Q: What is the target, and where does the binder sit?

A: It is a DUF6869 domain-containing protein from Stenotrophomonas, or possibly one domain of it. The site is a mostly helical, hydrophobic surface with polar residues around it, and a 69-residue minibinder covers it mainly with its third and fourth helices.

Q: Here is the target sequence: MDVIDDLIQADGALAWRVIDGIRRINGSDRVLASLAAGPLEDFLVAHGEDCTSGIEALARHDVQLGRLLLGVWQGRLSEALWARIQSISLTGR

And here is the starting binder: MSELKRKFMAFSGPARDKVLAAHERLEKKYPDEVEQIDALIFEQFGGDPELLEERLDAIAEFFNELADN

Structure prediction before any mutation:
């Protein structure tokens, strides 16, 4: 079981802050890919519709956040949410 | 004691002391969540002790930011 799943359910705001903080600690391509494929995807499945506008605003001024979002796969995301995430990642390149 | 905290304790110097102090603040603020936070950080960094040691100051700042807000 993904350890972050319990945190995502218990406190989505804290989960976001942890994911966001990890990429700030080390924004290497390996870390960004790992975050995107695991905890960020899970976070977006649970909270993405509520958080996308805030994430979009942050990504406009943070190229690394855009790069992080580029690594997210559709997976369990709805088509609508996936399209929004892809749009944000392209903007932040 | 989490695996991440054991790794911190194995280092020496001021960055190690800083990260342990910041982690204690985090534990007090988020006692039910800190193991999950530790596990996620360990998943990303814990298998590379040189990288972990290099980033101790950044990790301490992150823990303090979480505890402050």
């Amino acid at each position: 079981m993904d350890v972050i799943d319990d945190l995502i359910q218990a406190d989505g705001a804290l989960a976001w802050r942890v994911i966001d903080g990890i990429r700030r600690i080390n924004g290497s391509d390996r870390v960004l890919a790992s975050l995107a494929a695991g905890p960020l995807e899970d976070f977006l499945v649970a909270h993405g519709e509520d958080c996308t506008s805030g994430i979009e605003a942050l990504a406009r001024h943070d190229v690394q956040l855009g790069r992080l979002l580029l690594g997210v796969w559709q997976g369990r995301l709805s088509e609508a949410l996936w399209a929004r995430i892809q749009s944000i990642s392209l903007t932040g390149r | 004691m989490s695996e991440l905290k054991r790794k911190f304790m194995a280092f020496s110097g001021p960055a190690r002391d800083k990260v342990l102090a910041a982690h204690e603040r985090l534990e007090k603020k988020y006692p039910d969540e800190v193991e999950q936070i530790d596990a996620l950080i360990f998943e990303q960094f814990g298998g590379d002790p040189e990288l972990l040691e290099e980033r101790l100051d950044a990790i301490a700042e992150f823990f303090n930011e979480l505890a402050d807000n």

How is each step judged?

A: Against the template, meaning the best design so far. All structures and outcomes here are computed views of the interface, not laboratory measurements.

Q: The first step changes binder glutamine 36 to proline, phenylalanine 45 to asparagine and leucine 66 to phenylalanine. What happens?

A: Gln36 touches target Val3, Asp6 and Leu7; Phe45 meets target Ile22, Ile25, Asn26 and Val31; Leu66 lies against target Arg17. Predicted binding is greatly reduced, and the binder cannot be placed reliably. Proline may disrupt helix 3, and asparagine removes hydrophobic surface, but no mutation can be singled out.

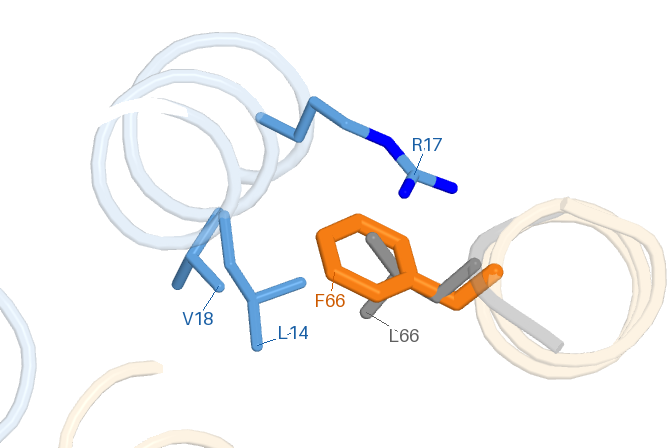
Leucine 66 to phenylalanine, with the old side chain gray, the new one orange, and target Leu14, Arg17 and Val18 blue. Each close-up shows one of several predicted models, with close polar atoms joined by dashes; the text counts only contacts that most of the models share.

Q: What about glutamate 33 to lysine with alanine 58 to leucine?

A: Glu33 rests on target Leu7 and Leu14, while Ala58 grazes target Ile25. Predicted binding is essentially unchanged, so the template stays. Lys33 keeps those contacts and adds a salt bridge to target Asp11, and Leu58 still only grazes Ile25. Binder Gln36 loses its hydrogen bond to the target backbone, perhaps offsetting the gain.

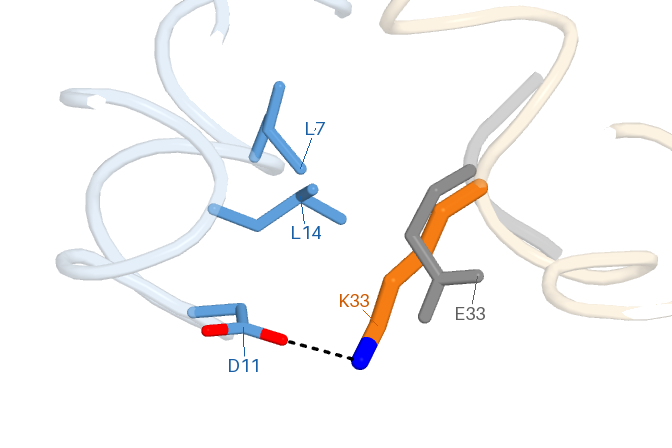
Glutamate 33 to lysine, beside target Leu7, Asp11 and Leu14.

Q: And isoleucine 37 to leucine alone?

A: Ile37, in helix 3, contacts target Val18. The calculation disfavors the swap. Leu37 still reaches Val18, but binder Gln36 loses target Asp6 and binder Phe45 loses target Val31. Different branching may shift how the helix sits.

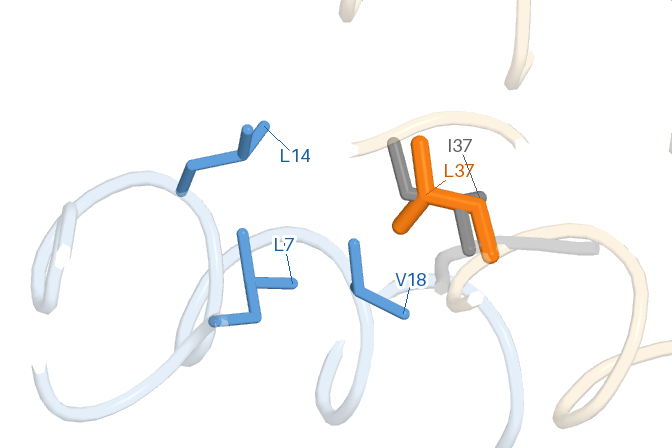
Isoleucine 37 to leucine, with target Leu7, Leu14 and Val18.

Q: What of glutamate 33 to aspartate, glutamine 44 to tyrosine and glutamate 65 to leucine?

A: Glu33 touches target Leu7 and Leu14. Gln44 meets target Ile22 and Leu35 and hydrogen-bonds with Arg30 and Ser34, while the Glu65 backbone bonds to target Arg17. Predicted binding is reduced, and the binder takes a different pose. Asp33 now meets target Ile25, Tyr44 lies on target Ala15, Val18 and Pro39 and bonds to Asp42, and Leu65 reaches target Arg30 and Val31. The original arrangement may not accommodate this combination.

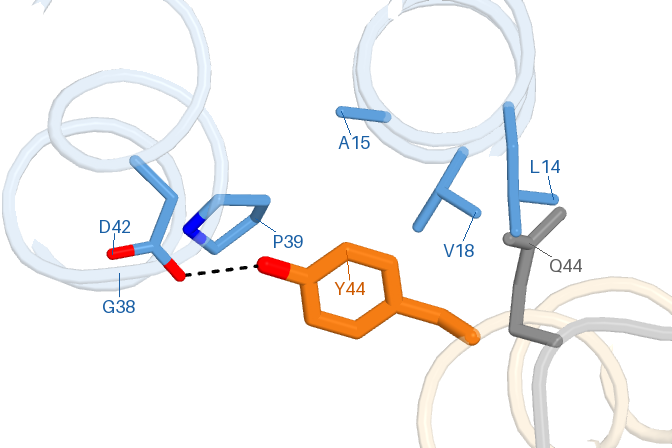
Glutamine 44 to tyrosine, with the old binder laid onto the new pose, near target Ala15, Val18, Pro39 and Asp42.

Q: How does arginine 55 to glutamate fare?

A: Arg55, in helix 4, leans on target Ile25. Predicted binding is improved, and this becomes the template. Glu55 keeps that contact and adds a hydrogen bond to target Asn26. A carboxylate is a good partner for an asparagine amide, which may explain the gain, though contacts elsewhere also shift.

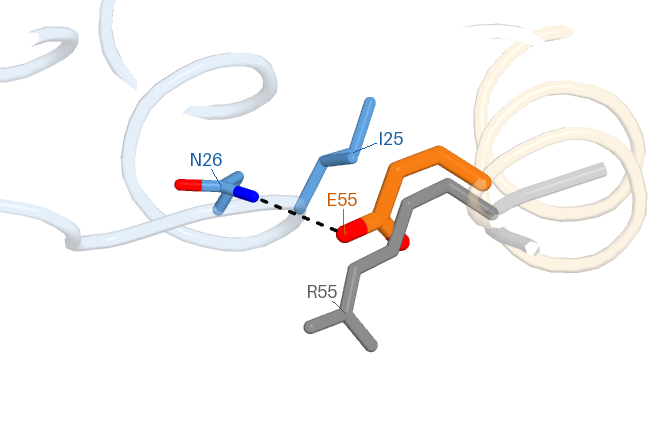
Arginine 55 to glutamate, beside target Ile25 and Asn26.

Q: What follows from glutamine 36 to isoleucine with glutamate 43 to glutamine?

A: Gln36 touches target Val3, Asp6 and Leu7, with no hydrogen bond in this template, and Glu43 touches target Ile4. The pair is favored by the calculation and carried forward. Ile36 contacts only Leu7, and Gln43 just brushes Val3, so the contacts do not explain the gain. Removing negative charge near the target's acidic N-terminal stretch might help.

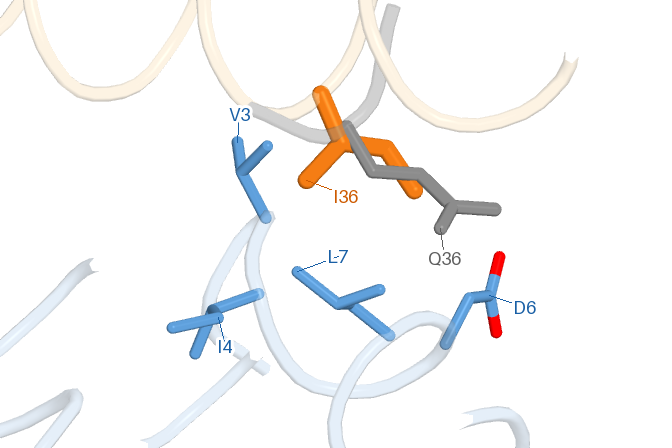
Glutamine 36 to isoleucine, with target Val3, Ile4, Asp6 and Leu7.

Q: And phenylalanine 62 to tyrosine with asparagine 69 to histidine?

A: Phe62, in helix 4, covers target Val18, Gly21 and Ile25, while the terminal Asn69 hardly reaches target Arg17. Predicted binding is sharply reduced. Tyr62 keeps the ring's contacts and hydrogen-bonds to the Val18 backbone, and His69 settles against Arg17. Burying a hydroxyl may cost more than its bond repays, but the histidine could also contribute.

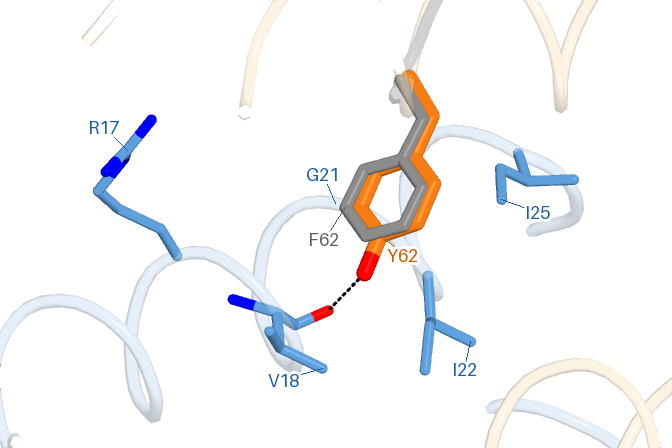
Phenylalanine 62 to tyrosine, among target Val18, Gly21, Ile22 and Ile25.

Q: Suppose the mutations are tyrosine 30 to tryptophan, leucine 51 to phenylalanine and isoleucine 59 to leucine?

A: Tyr30, in a loop, touches target Leu14 and hydrogen-bonds to Arg17. Leu51 skims target Asn26 and Arg30, and Ile59 meets target Ile25. The calculation strongly disfavors this set. Trp30 keeps Leu14 but loses the bond, Phe51 finds no stable partner, and Leu59 stays on Ile25. Losing the tyrosine hydroxyl is one plausible cause.

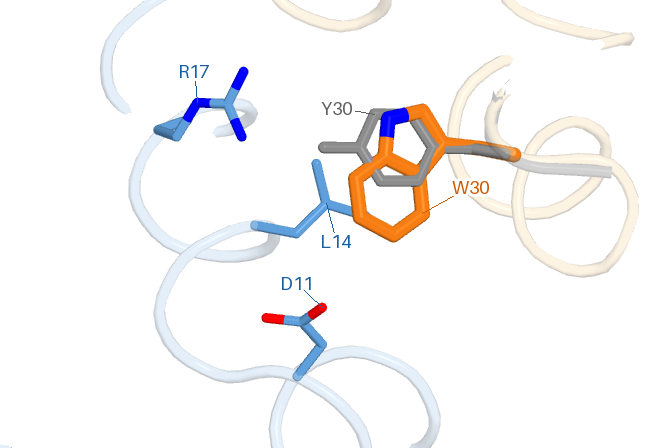
Tyrosine 30 to tryptophan, near target Asp11, Leu14 and Arg17.

Q: What does isoleucine 41 to valine do?

A: Ile41, in helix 3, sits against target Ile22. Predicted binding is about the same, and the template keeps isoleucine. The shorter valine scarcely reaches Ile22, but binder Phe62 gains contact with it, possibly compensating.

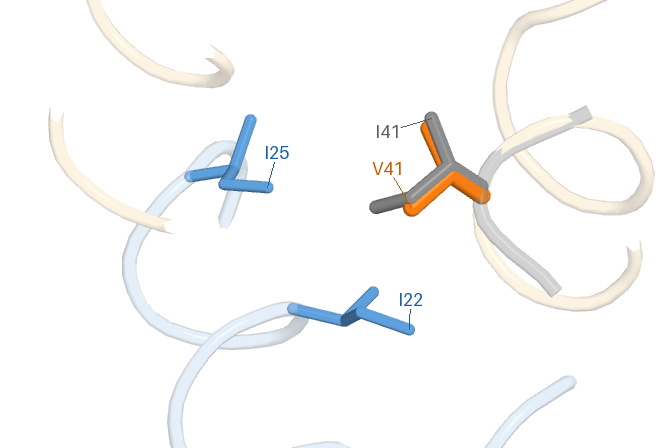
Isoleucine 41 to valine, with target Ile22 and Ile25.

Q: How about isoleucine 36 to glutamine, glutamine 44 to isoleucine and glutamate 65 to aspartate?

A: Ile36 touches target Leu7, Gln44 hydrogen-bonds with target Arg30 and Ser34, and Glu65 has a salt bridge and a backbone hydrogen bond to target Arg17. Together they give improved predicted binding and a new template. Gln36 touches target Ile4, Asp6 and Leu7 and bonds to the backbone of Asp6 and Leu7. Ile44 nestles against target Ile22, Val31 and Leu35, while Asp65 keeps only the backbone bond. The new hydrogen bonds and hydrophobic fit may outweigh the lost salt bridge.

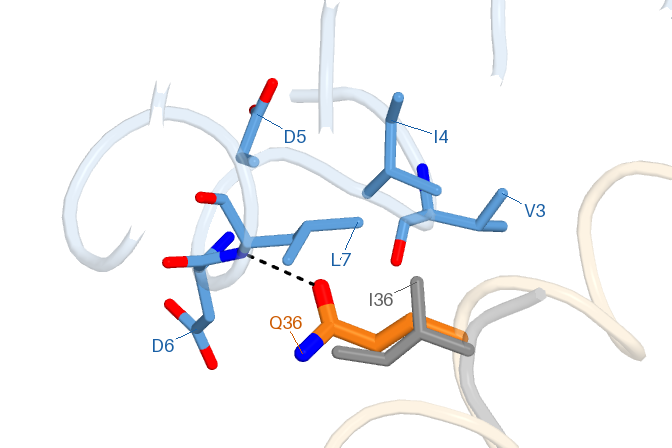
Isoleucine 36 to glutamine, beside target Ile4, Asp6 and Leu7.

Q: What comes of glutamine 36 to leucine with leucine 40 to isoleucine?

A: Gln36 makes those backbone bonds, and Leu40, a turn along helix 3, contacts target Val3, Ile4, Ile22 and Pro39. Predicted binding is greatly reduced. Leu36 touches target Val3, Asp6 and Leu7, but its side chain cannot hydrogen-bond. Ile40 trades Ile22 and Pro39 for target Leu7 and Val18. Either change could be responsible.

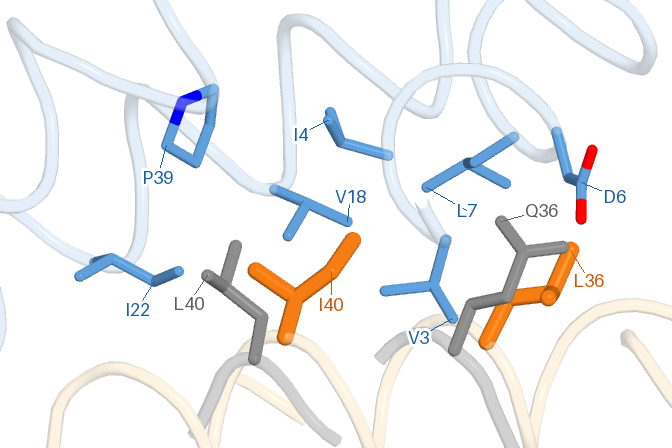
Leucine 40 to isoleucine and glutamine 36 to leucine, with target Val3, Ile4, Leu7, Val18, Ile22 and Pro39.

Q: And glutamine 36 to methionine by itself?

A: Gln36 again starts against target Ile4, Asp6 and Leu7. This mutation is disfavored by the calculation. Met36 still touches Asp6 and Leu7 but loses Ile4 and the backbone bonds. That suggests the amide matters when it makes those bonds, as it does not in the template where isoleucine replaces it.

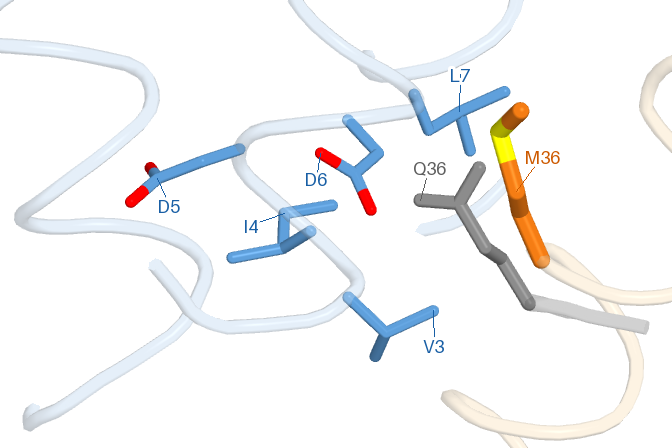
Glutamine 36 to methionine, near target Ile4, Asp6 and Leu7.

Q: What about glutamine 36 to asparagine with glutamate 55 to aspartate?

A: Gln36 bonds to target Asp6 and Leu7, while Glu55 touches target Ile25 and bonds to Asn26. Here predicted binding is reduced. Asn36 only brushes target Val3, Asp6 and Leu7, and Asp55 has no lasting contact. Each keeps its functional group but is a carbon shorter, so reach is the likely problem.

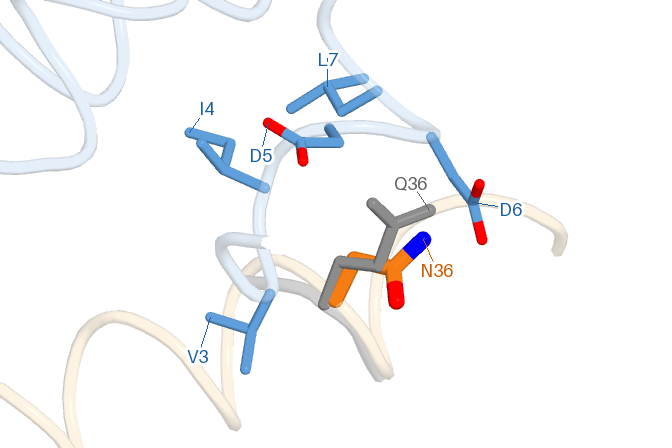
Glutamine 36 to asparagine, with target Val3, Asp6 and Leu7.

Q: Another step combines leucine 40 to tyrosine, glutamate 55 to aspartate and alanine 58 to glutamine. What results?

A: Leu40 contacts target Val3, Ile4, Ile22 and Pro39. Glu55 and Ala58 both touch target Ile25, and Glu55 bonds to target Asn26. The combination is strongly disfavored by the calculation. Tyr40 exchanges Val3 and Ile22 for target Leu7 and Val18, and Asp55 scarcely reaches Asn26. Gln58 bonds to Asn26 and the Ile25 backbone, yet binder Ile59, Asp65 and Leu66 lose contacts. The added bulk may unsettle how the helices sit.

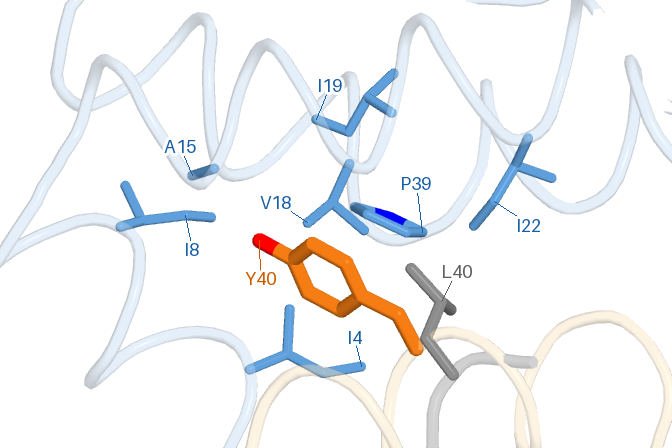
Leucine 40 to tyrosine, among target Ile4, Val18, Ile22 and Pro39.

Q: And glutamate 33 to tyrosine, glutamine 36 to leucine and glutamate 55 to tyrosine?

A: Glu33 lies on target Leu7 and Leu14, Gln36 bonds to target Asp6 and Leu7, and Glu55 engages target Ile25 and Asn26. Predicted binding is much reduced. Tyr33 trades Leu14 for target Ala10, and Leu36 lacks the backbone bonds. Tyr55 keeps Ile25 and the Asn26 bond, but binder Ile59 loses Ile25. The missing amide probably contributes, and the rings may fit poorly.

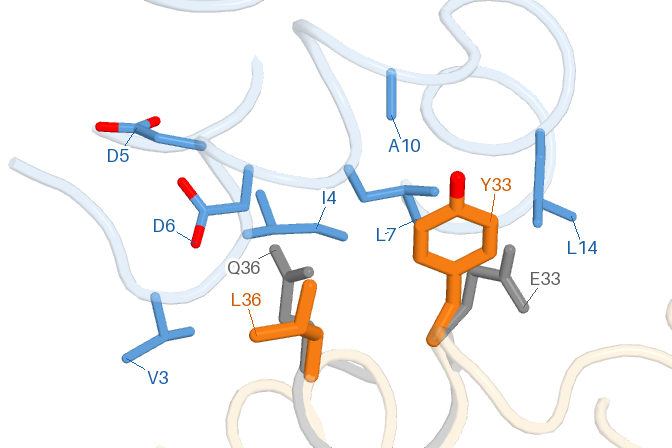
Glutamine 36 to leucine and glutamate 33 to tyrosine, with target Asp6, Leu7, Ala10 and Leu14.

Q: How does phenylalanine 62 to asparagine with leucine 66 to valine fare?

A: Phe62 covers target Val18, Gly21, Ile22 and Ile25, and Leu66 touches target Arg17 and Val18. The calculation strongly disfavors the pair and yields no dependable placement. Glycine has no side chain, leaving room for a ring at Gly21, so the smaller residues probably leave this hydrophobic patch unfilled.

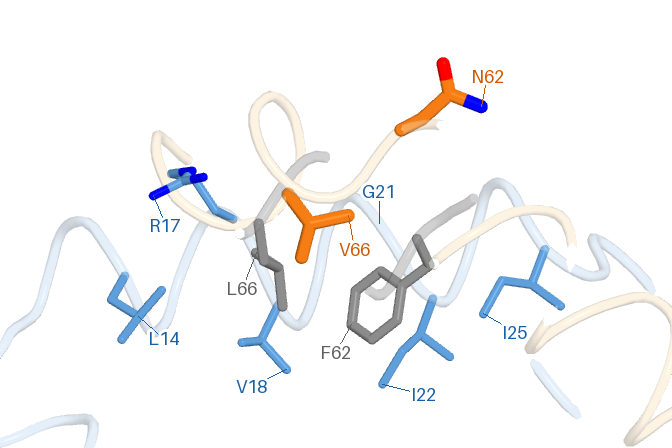
Phenylalanine 62 to asparagine and leucine 66 to valine, laid onto the earlier design's pose, with target Arg17, Val18, Gly21, Ile22 and Ile25.

Q: Which design is best overall?

A: The template from the tenth step: MSELKRKFMAFSGPARDKVLAAHERLEKKYPDEVEQIDALIFQIFGGDPELLEEELDAIAEFFNDLADN

Its net mutations are glutamate 43 to glutamine, glutamine 44 to isoleucine, arginine 55 to glutamate and glutamate 65 to aspartate. Predicted binding is greatly improved over the start, and the interface is modelled with confidence.

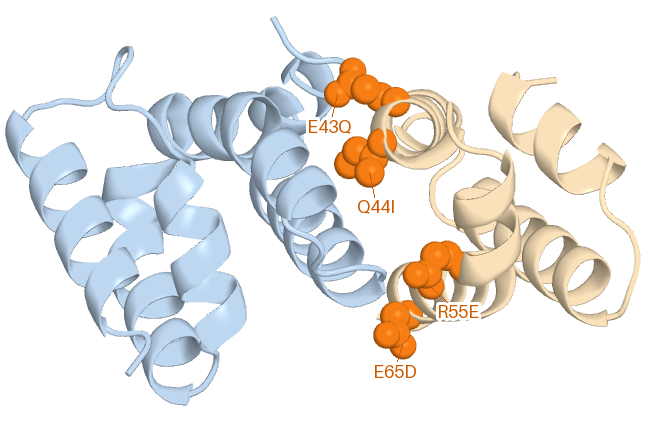
The whole final complex, with the target pale blue, the binder pale orange and side chains that differ from the start as orange spheres.

Q: What does this target want from a binder?

A: The predictions favor a closely fitted hydrophobic center. Binder Ile37, Leu40, Ile44, Phe45, Ile59, Phe62 and Leu66 cover the surface around target Val18, Ile22 and Ile25, while position 41 accepts isoleucine or valine. Around that center, they favor polar side chains long enough to hydrogen-bond: Gln36 to the target backbone at Asp6 and Leu7, Glu55 to target Asn26, and Tyr30 to target Arg17.

They disfavor leucine at binder position 37 and methionine at 36. Judging only from combined mutations, they also argue against proline or leucine at 36, shorter side chains at 36 and 55, reshaping Leu40, larger rings at 30 or 44, and polar replacements for Phe45 or Phe62. An added hydrogen bond or salt bridge does not ensure better predicted binding, so the surrounding fit needs equal attention.